# Mutating a minibinder against a CipC-like protein

The target is the CipC-like antibiotic response protein from leotiomyceta.

Target sequence: MFGWDDAQQSHQEVYGQGGYDNQAKFSHELIGGAAAFEGMKLFEDRQRSEGKPVSHQFAKELLAGFVGGEVDKLAETKGMDAWDAEQAKRKGKQQAENMYDQHYDGMDQYNPNQRDQPNFNY

Starting binder sequence: SEKEERKAALLEKLRSFLKSSFSEMEKRKGDKSTMRYLYELMLEVAESKIKFLEKNGVSDEKIDRVQDEQFKEHEELIKKL

Folding the sequences together gives this model.
């Protein structure tokens, strides 16, 4: 199951210092996980600055938008073709949804005033 | 230029679609401030993607395809909401 730990590791490999150079650097799972982590961070930063409750359906669609946008940015930067980018988007959006479900389990809607944001520091 | 005009026209098309869609949702759901917030956020994310691609030298042809795909994605999203 791809979740927070996997996304954090992927994020470190793609955005982090130093390490690079392996055949897996363009894998859909690596790009997707990195984008899921960064997309979730951007989503949370934005939602928490405004503080408005929204349905889980709205929250997940906005989250998917941030993740897809992040994949697009990585795809152009890393030189991925359109098919690879689309596969990475599908994986990243699913992983971000899993991460969302894990963090907001038990709530009736996304409410940033009633649960702390996830920890993005590593 | 014609390429800059096309990019602006496609962004305005998306802006108009989202504005109309969220205005209709506002009537249905009765929450003006939340609907305006969601409209502004979705538009900002969409515009930011296009600006990022321009900044990184992506060809106008690829950006045109991205804008077409972006519009289709937003149409599908609105149907779910």
């Amino acid at each position: 199951m791809f979740g927070w730990d996997d996304a954090q590791q992927s994020h470190q490999e793609v955005y982090g210092q130093g390490g690079y150079d392996n055949q897996a650097k363009f894998s859909h799972e690596l790009i997707g996980g990195a984008a899921a982590f960064e997309g979730m961070k951007l989503f949370e930063d934005r939602q928490r600055s405004e503080g408005k409750p929204v349905s889980h359906q709205f929250a997940k669609e906005l989250l998917a938008g941030f993740v897809g946008g992040e994949v697009d940015k990585l795809a152009e930067t890393k030189g991925m073709d359109a098919w690879d980018a689309e596969q990475a988007k599908r994986k990243g959006k699913q992983q971000a949804e899993n991460m969302y479900d894990q963090h907001y389990d038990g709530m009736d809607q996304y409410n940033p005033n009633q649960r702390d944001q996830p920890n993005f520091n590593y | 230029s014609e390429k800059e005009e096309r990019k602006a026209a496609l962004l305005e098309k998306l802006r108009s679609f989202l504005k109309s869609s969220f205005s209709e949702m506002e009537k249905r759901k009765g929450d003006k401030s939340t609907m305006r917030y969601l409209y502004e956020l979705m538009l900002e994310v969409a515009e930011s993607k296009i600006k990022f691609l321009e900044k990184n030298g992506v060809s106008d042809e690829k950006i045109d395809r991205v804008q077409d795909e972006q519009f289709k994605e937003h149409e599908e999203l609105i149907k779910k909401l």

All structures here were computed rather than measured, as was every verdict on whether a mutation strengthened, weakened or preserved binding.

## Round 1: S33R

The binder's S33, in helix 2, only grazed the target's K52. Modeling suggested that, upon S33R, the binder lost affinity for the target. The variant could not be placed reliably, but an arginine beside a lysine brings positive charges together, so repulsion was a plausible cause.

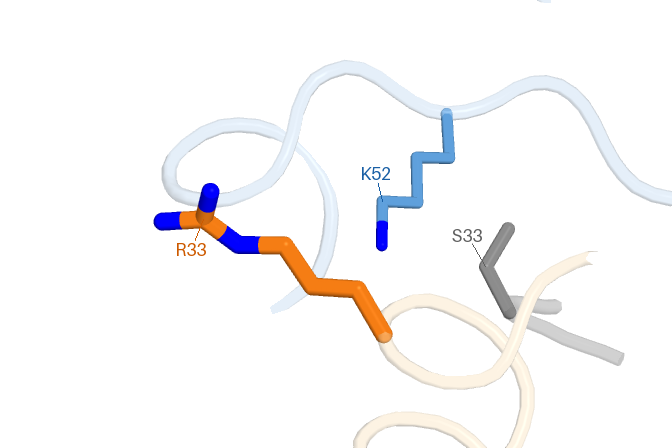
S33R is shown near the target's K52, with the old side chain gray, the new one orange and target residues blue. In every panel, a dashed line is a polar contact in that particular model; some don't hold up in repeat predictions, and the text doesn't count them.

## Round 2: Y37F/L38H/K80R

In binder helix 2, Y37 hydrogen-bonded to the target's Q47 and lay against Q47, E50 and K52, while L38 touched the target's F58 and L62. In helix 3, K80 made a salt bridge with the target's E61 and a backbone hydrogen bond with Q57.

Once these mutations were introduced, the design became a weaker binder in the prediction, with no dependable pose. Losing the tyrosine hydroxyl or putting a polar histidine on a hydrophobic patch could each have hurt, though neither was tested alone.

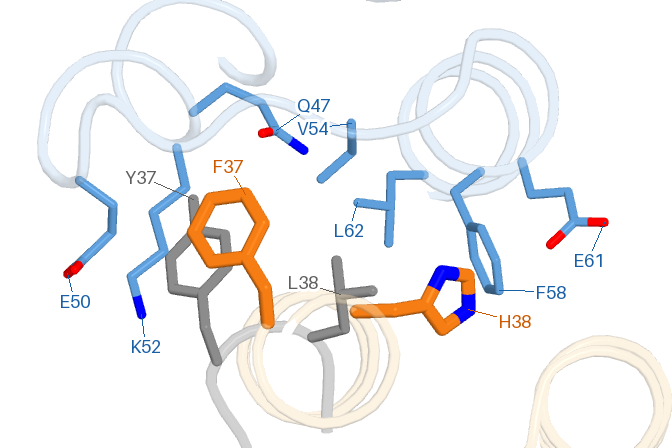
Y37F and L38H are shown with the target's Q47, E50, K52, F58 and L62.

## Round 3: L81T

The binder's last residue, L81, rested against the target's F58. For this binder, L81T was predicted to hinder binding. Threonine is shorter and more polar than leucine and may have suited the aromatic ring less well, but without a trustworthy pose this remained a guess.

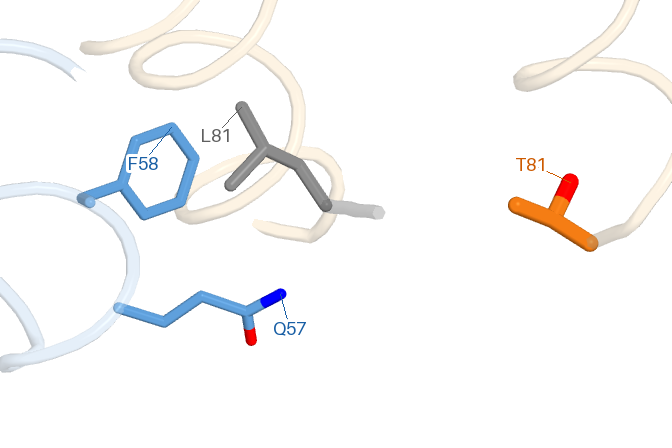
L81T is overlaid on the earlier design's pose beside the target's Q57 and F58.

## Round 4: Y37I/F52E

This round changed the binder's Y37, the partner of the target's Q47, together with F52, which lay against the target's K73 farther along helix 2. As for Y37I/F52E, the binder ended up with worse predicted binding.

The model settled on no clear arrangement. Isoleucine cannot hydrogen-bond through its side chain, and glutamate, although opposite in charge to K73, lacks a broad face to cover the lysine's hydrocarbon stem. Either loss could have mattered.

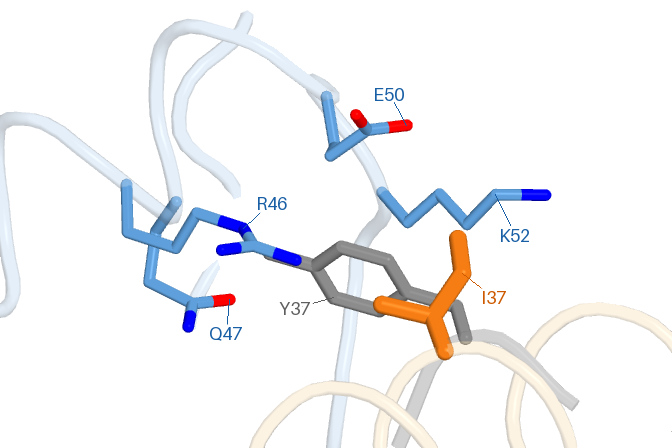
Y37I is superimposed on the earlier design's pose near the target's R46, Q47, E50 and K52.

## Round 5: Y37Q/F52Y

The same binder positions, facing the target's Q47 and K73, now received glutamine and tyrosine. The binder bearing Y37Q/F52Y was predicted to engage the target more tightly than the starting design did, and it became the current lead.

Q37 lay against the target's E50 and F58, without the hydrogen bond to Q47. Y52 kept the contact with the target's K73 and also reached T77, while the binder's K80 lost its bond to the target's Q57. Keeping the ring at 52 while extending its reach may have helped, but the two mutations shared the credit.

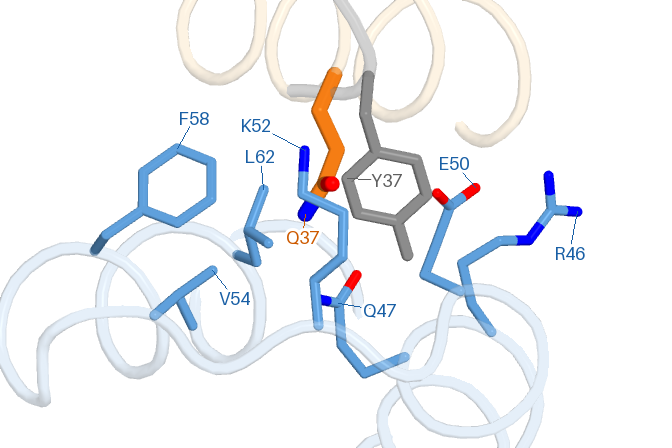
Y37Q is shown among target residues including Q47, E50 and F58.

## Round 6: L41M/K49E/K62H

The binder's L41 nestled against the target's R46, L62 and F66. Its K49 touched the target's D72 and K73, forming a salt bridge with D72, and its K62, in helix 3, just brushed the target's E76.

Modeling suggested that, upon these mutations, the binder lost affinity. No reliable complex emerged. The charge reversal at 49 was the natural suspect, since it set an acid opposite D72, but the other mutations may have contributed.

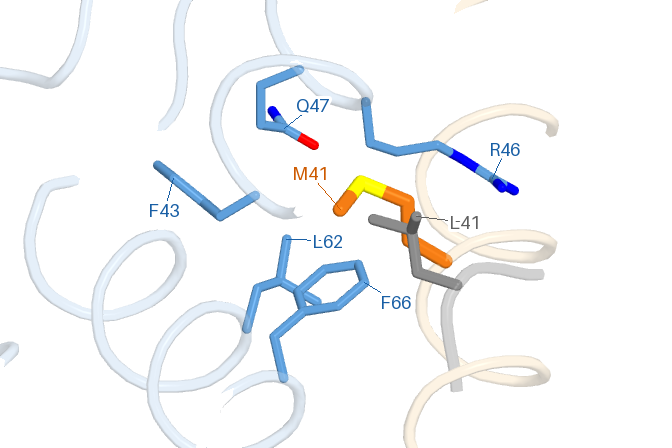
L41M is shown with the target's F43, R46, Q47, L62 and F66.

## Round 7: E40D

The binder's E40, in helix 2, had no lasting contact with the target. Once E40D was introduced, the design was predicted to be neither a tighter nor a weaker binder, and the current lead was kept.

D40 came just within reach of the target's R46, and the binder's Q37 gained a hydrogen bond to the target's Q47. Shortening a peripheral acid while preserving its charge apparently mattered little here.

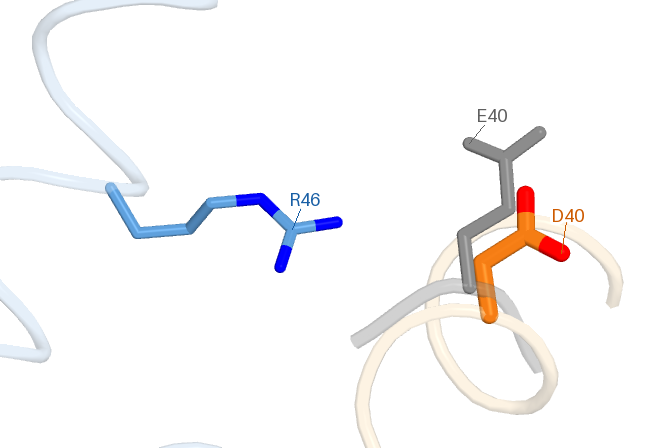
E40D is shown beside the target's R46.

## Round 8: S33P/K49Q

The binder's S33 sat at the fringe of the target's K52, and K49 was paired with the target's D72. For this binder, S33P/K49Q was predicted to hinder binding severely.

The pose was too uncertain to read. Glutamine has no charge to offer D72, and proline, lacking a backbone amide hydrogen, can disturb a helix, so both were plausible causes.

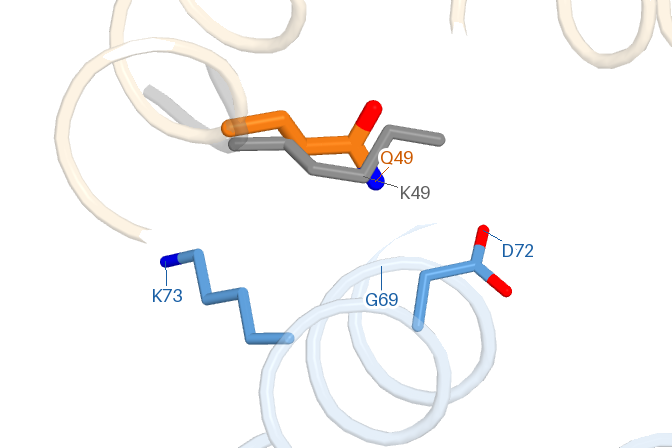
K49Q is laid onto the earlier design's pose with the target's G69, D72 and K73.

## Round 9: Q37E/E44F/V45W

Along binder helix 2, Q37 touched the target's E50 and F58, E44 formed a salt bridge with the target's R46, and V45 met the target's F66. As for Q37E/E44F/V45W, the binder ended up binding far worse in the model.

No convincing placement was found. The mutations put an acid near E50, removed a partner of R46 and introduced a very bulky ring by F66, and their effects could not be separated.

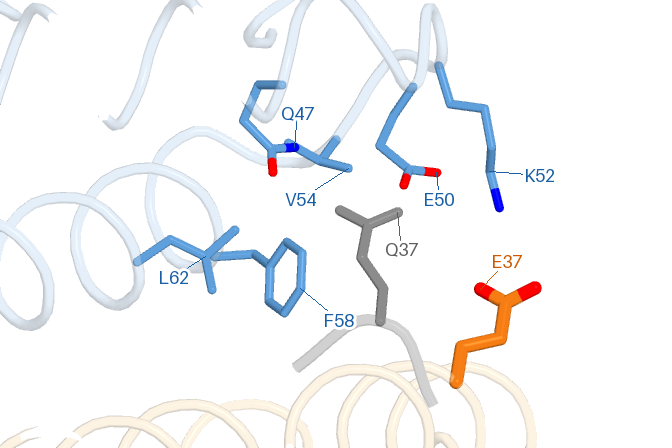
Q37E is overlaid on the earlier design's pose near the target's Q47, E50, K52 and F58.

## Round 10: E44W/Y52E

The binder's E44 paired with the target's R46, while Y52 covered the target's K73 and T77. The binder bearing E44W/Y52E was predicted to engage the target much less tightly than the current lead did.

Its pose was unresolved. As in round 4, glutamate had replaced the ring at 52, hinting that shape mattered more there than charge. Here, though, the tryptophan at 44 could equally have been responsible.

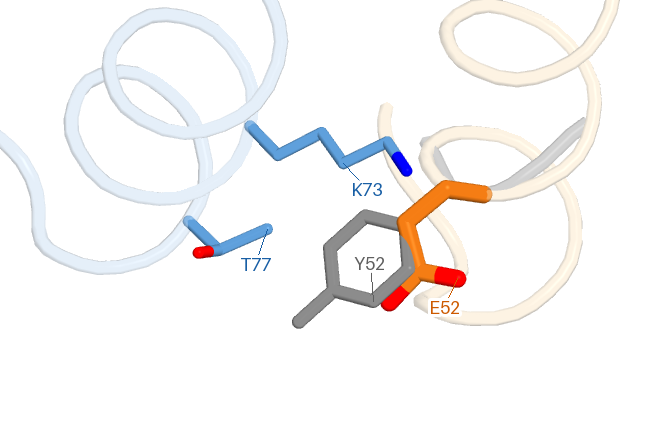
Y52E is superimposed on the earlier design's pose beside the target's K73 and T77.

## Round 11: S33D

The binder's S33 still made only glancing contact with the target's K52. Modeling suggested that, upon S33D, the binder gained affinity, and this variant became the current lead.

D33 formed a salt bridge with K52, despite lying near the target's similarly charged E50. The binder's R36 now paired with E50, though close to the target's positive R46, and Q37 hydrogen-bonded to the target's Q47. An unfavorable approach between the binder's E73 and the target's D72 also disappeared. Since arginine at 33 had scored the opposite outcome, charge complementarity with K52 was the likely explanation.

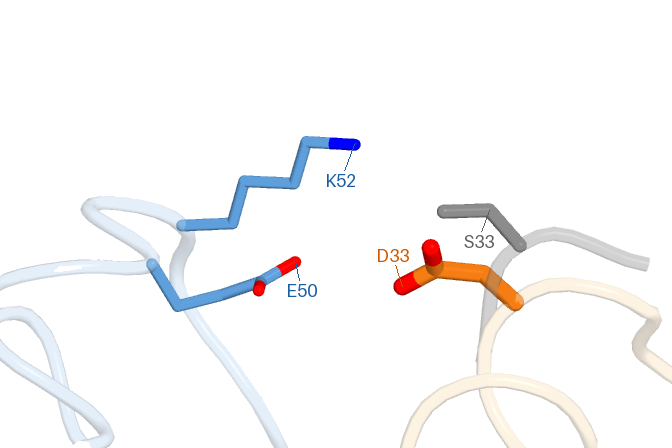
S33D is shown with the target's E50 and K52.

## Round 12: F17R/M42Y/K49H

Neither the binder's F17, in helix 1, nor its M42, in helix 2, held a consistent target contact in the current lead. K49 lay along the target's G69, D72 and K73, salt-bridged to D72.

Once F17R/M42Y/K49H was introduced, the design became a much weaker binder by prediction, and it could not be positioned with confidence. Only K49H removed an established contact, which made it the first suspect.

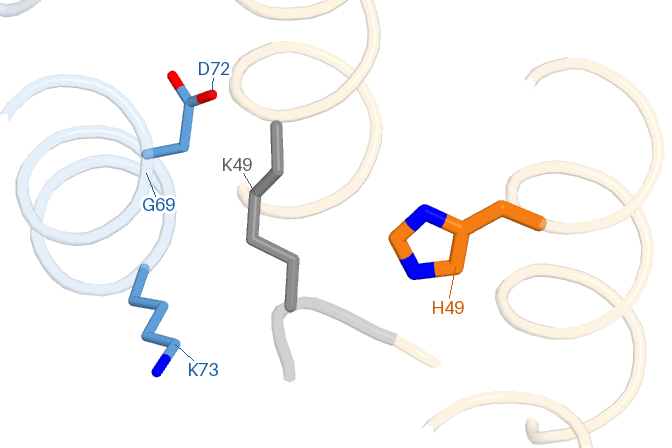
K49H is laid onto the earlier design's pose by the target's G69, D72 and K73.

## Round 13: K49H

This time the binder's K49, the partner of the target's D72, was mutated alone. For this binder, K49H was predicted to hinder binding greatly, again leaving no credible pose.

This mutation was thus sufficient for a loss like that of round 12. Histidine is shorter than lysine and mostly uncharged at neutral pH, so it probably could not maintain the salt bridge.

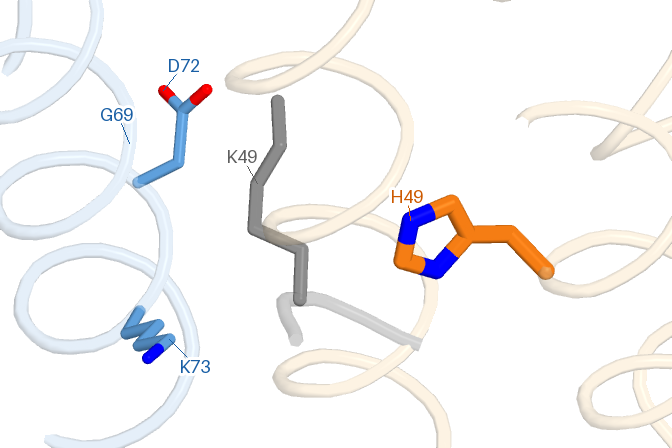
The lone K49H mutation is overlaid on the earlier design's pose with the target's G69, D72 and K73.

## Round 14: F17R/L41V

The binder's F17 had no steady partner on the target, whereas L41 touched the target's L62 and F66. As for F17R/L41V, the binder ended up with better predicted binding and took over as the current lead.

R17 stayed off the interface, while V41 touched the target's R46, L62 and F66. The binder's Q37 gained contact with the target's R46, and L81 with the target's F58. Meanwhile E44 lost its salt bridge to R46, and K49 its contact with the target's G69. The compact valine may have let the helix seat better, although an indirect effect of R17 could not be excluded.

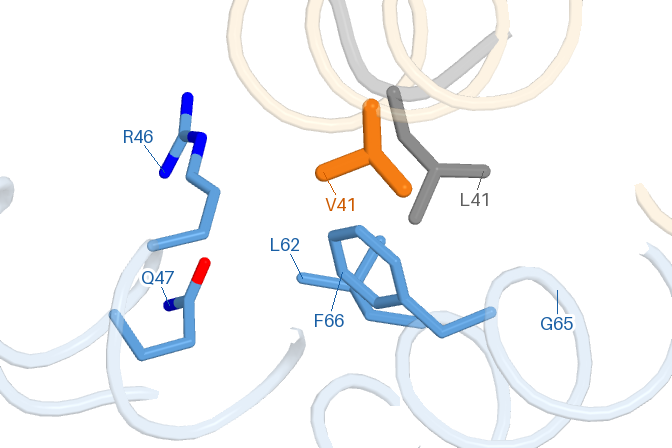
L41V is shown among the target's R46, Q47, L62, G65 and F66.

## Round 15: D33W/E44L/K49R

The binder's D33 and K49 formed salt bridges with the target's K52 and D72, respectively, and E44 leaned on the target's F66. The binder bearing D33W/E44L/K49R was predicted to engage the target far less tightly than the current lead did.

W33 lay against the target's K52 and V54, L44 touched R46 and F66, and R49 kept the bridge to D72 while touching K73. The binder's Q70 also hydrogen-bonded to the target's D72. These new contacts evidently did not compensate, perhaps because the charge pair at 33 was gone or because arginine fitted differently from lysine.

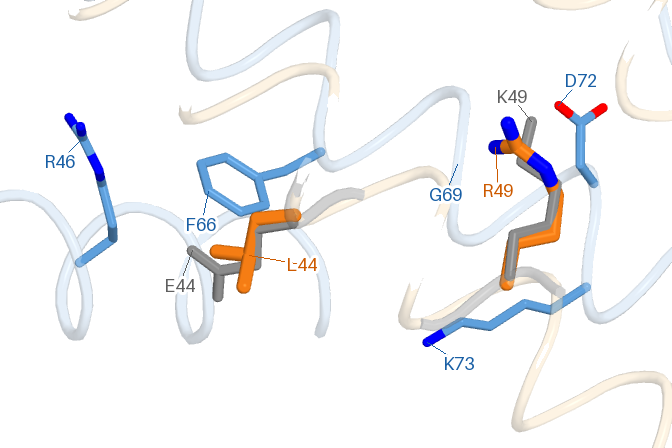
K49R and E44L are shown with the target's R46, F66, G69, D72 and K73.

## Round 16: Q37F/K49L

The binder's Q37 hydrogen-bonded to the target's Q47 and touched R46, E50 and F58, while K49 remained paired with the target's D72. Modeling suggested that, upon Q37F/K49L, the binder lost much of its affinity.

F37 contacted the same target residues and L49 lay against the target's D72 and K73, but neither could make the polar bond of its predecessor. The binder's D33 also lost its bridge to the target's K52, although E44 regained one with the target's R46. Covering polar groups with hydrophobic side chains probably left them poorly satisfied.

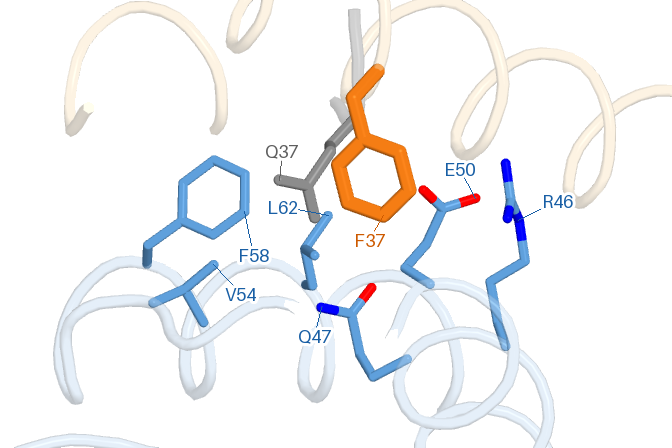
Q37F is shown with the target's R46, Q47, E50, V54, F58 and L62.

## Round 17: M42Y

The binder's M42 had touched the target's L62 in the starting design but had no persistent contact in the current lead. Once M42Y was introduced, the design became a tighter binder in the model and was carried forward.

Y42 made no regular target contact either, and the binder's L81 lost its contact with the target's F58. The contacts did not explain the gain, which may have arisen within the binder's own fold.

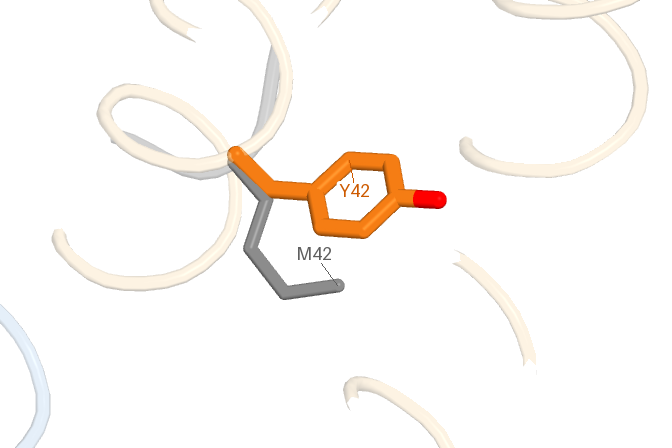
M42Y is shown with no target residue near enough to be drawn.

## Round 18: K7I/E40D/H74Y

The binder's K7, in helix 1, and H74, in helix 3, had no stable target contacts. E40 now formed a salt bridge with the target's R46 but also lay near the target's negative E50. For this binder, K7I/E40D/H74Y was predicted to help binding, making it the current lead.

D40 kept the bridge without the close approach to E50, while I7 and Y74 stayed clear of the target. The binder's Q37 lost contact with the target's R46, and its E73 lost a bridge to the target's K89. Reduced repulsion may have helped, but E40D alone had been neutral on an earlier design, so the credit was uncertain.

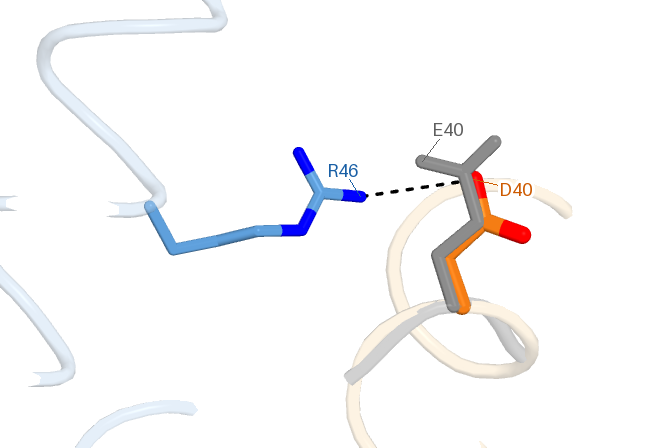
E40D is shown next to the target's R46.

## The final design

The best design overall came from round 18 and carried K7I/F17R/S33D/Y37Q/E40D/L41V/M42Y/F52Y/H74Y. It was predicted to bind far better than the starting design, with a confidently modeled interface.

Final sequence: SEKEERIAALLEKLRSRLKSSFSEMEKRKGDKDTMRQLYDVYLEVAESKIKYLEKNGVSDEKIDRVQDEQFKEYEELIKKL

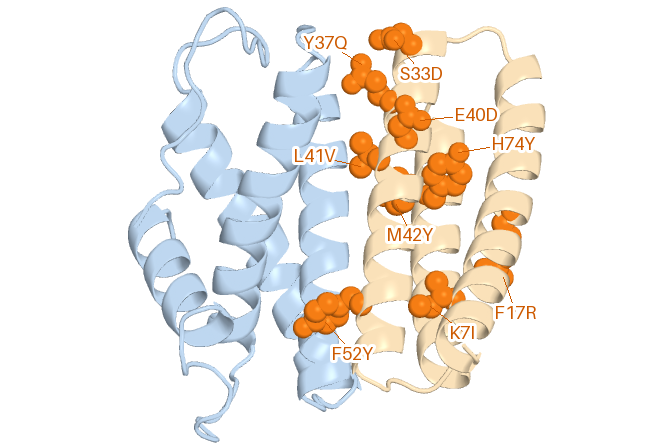
The whole final complex is shown with the target pale blue, the binder pale orange and the side chains that differ from the start as orange spheres.

## What this target wants from a binder

The predictions favored an interface carried mainly by binder helix 2, with a hydrophobic center flanked by matched charges. In the center, the binder's L38 met the target's F58, and the compact V41 and V45 met F66, with V41 also reaching L62. On one flank, the binder's D33, R36 and D40 paired with the target's K52, E50 and R46, respectively, and the polar Q37 hydrogen-bonded to the target's Q47. On the other, the binder's K49 paired with the target's D72, and the aromatic Y52 covered the target's K73 and T77.

The clearest preferences, each supported by a single mutation, were for an acid at binder position 33 and for keeping lysine at 49. Every variant that replaced K49 lost predicted affinity, even the one with arginine, though only histidine was tested alone. The predictions also disfavored arginine at 33 and threonine at 81. On weaker evidence from combined mutations, they argued against glutamate at 52, bulky rings at 44 and 45, and purely hydrophobic or acidic residues at 37.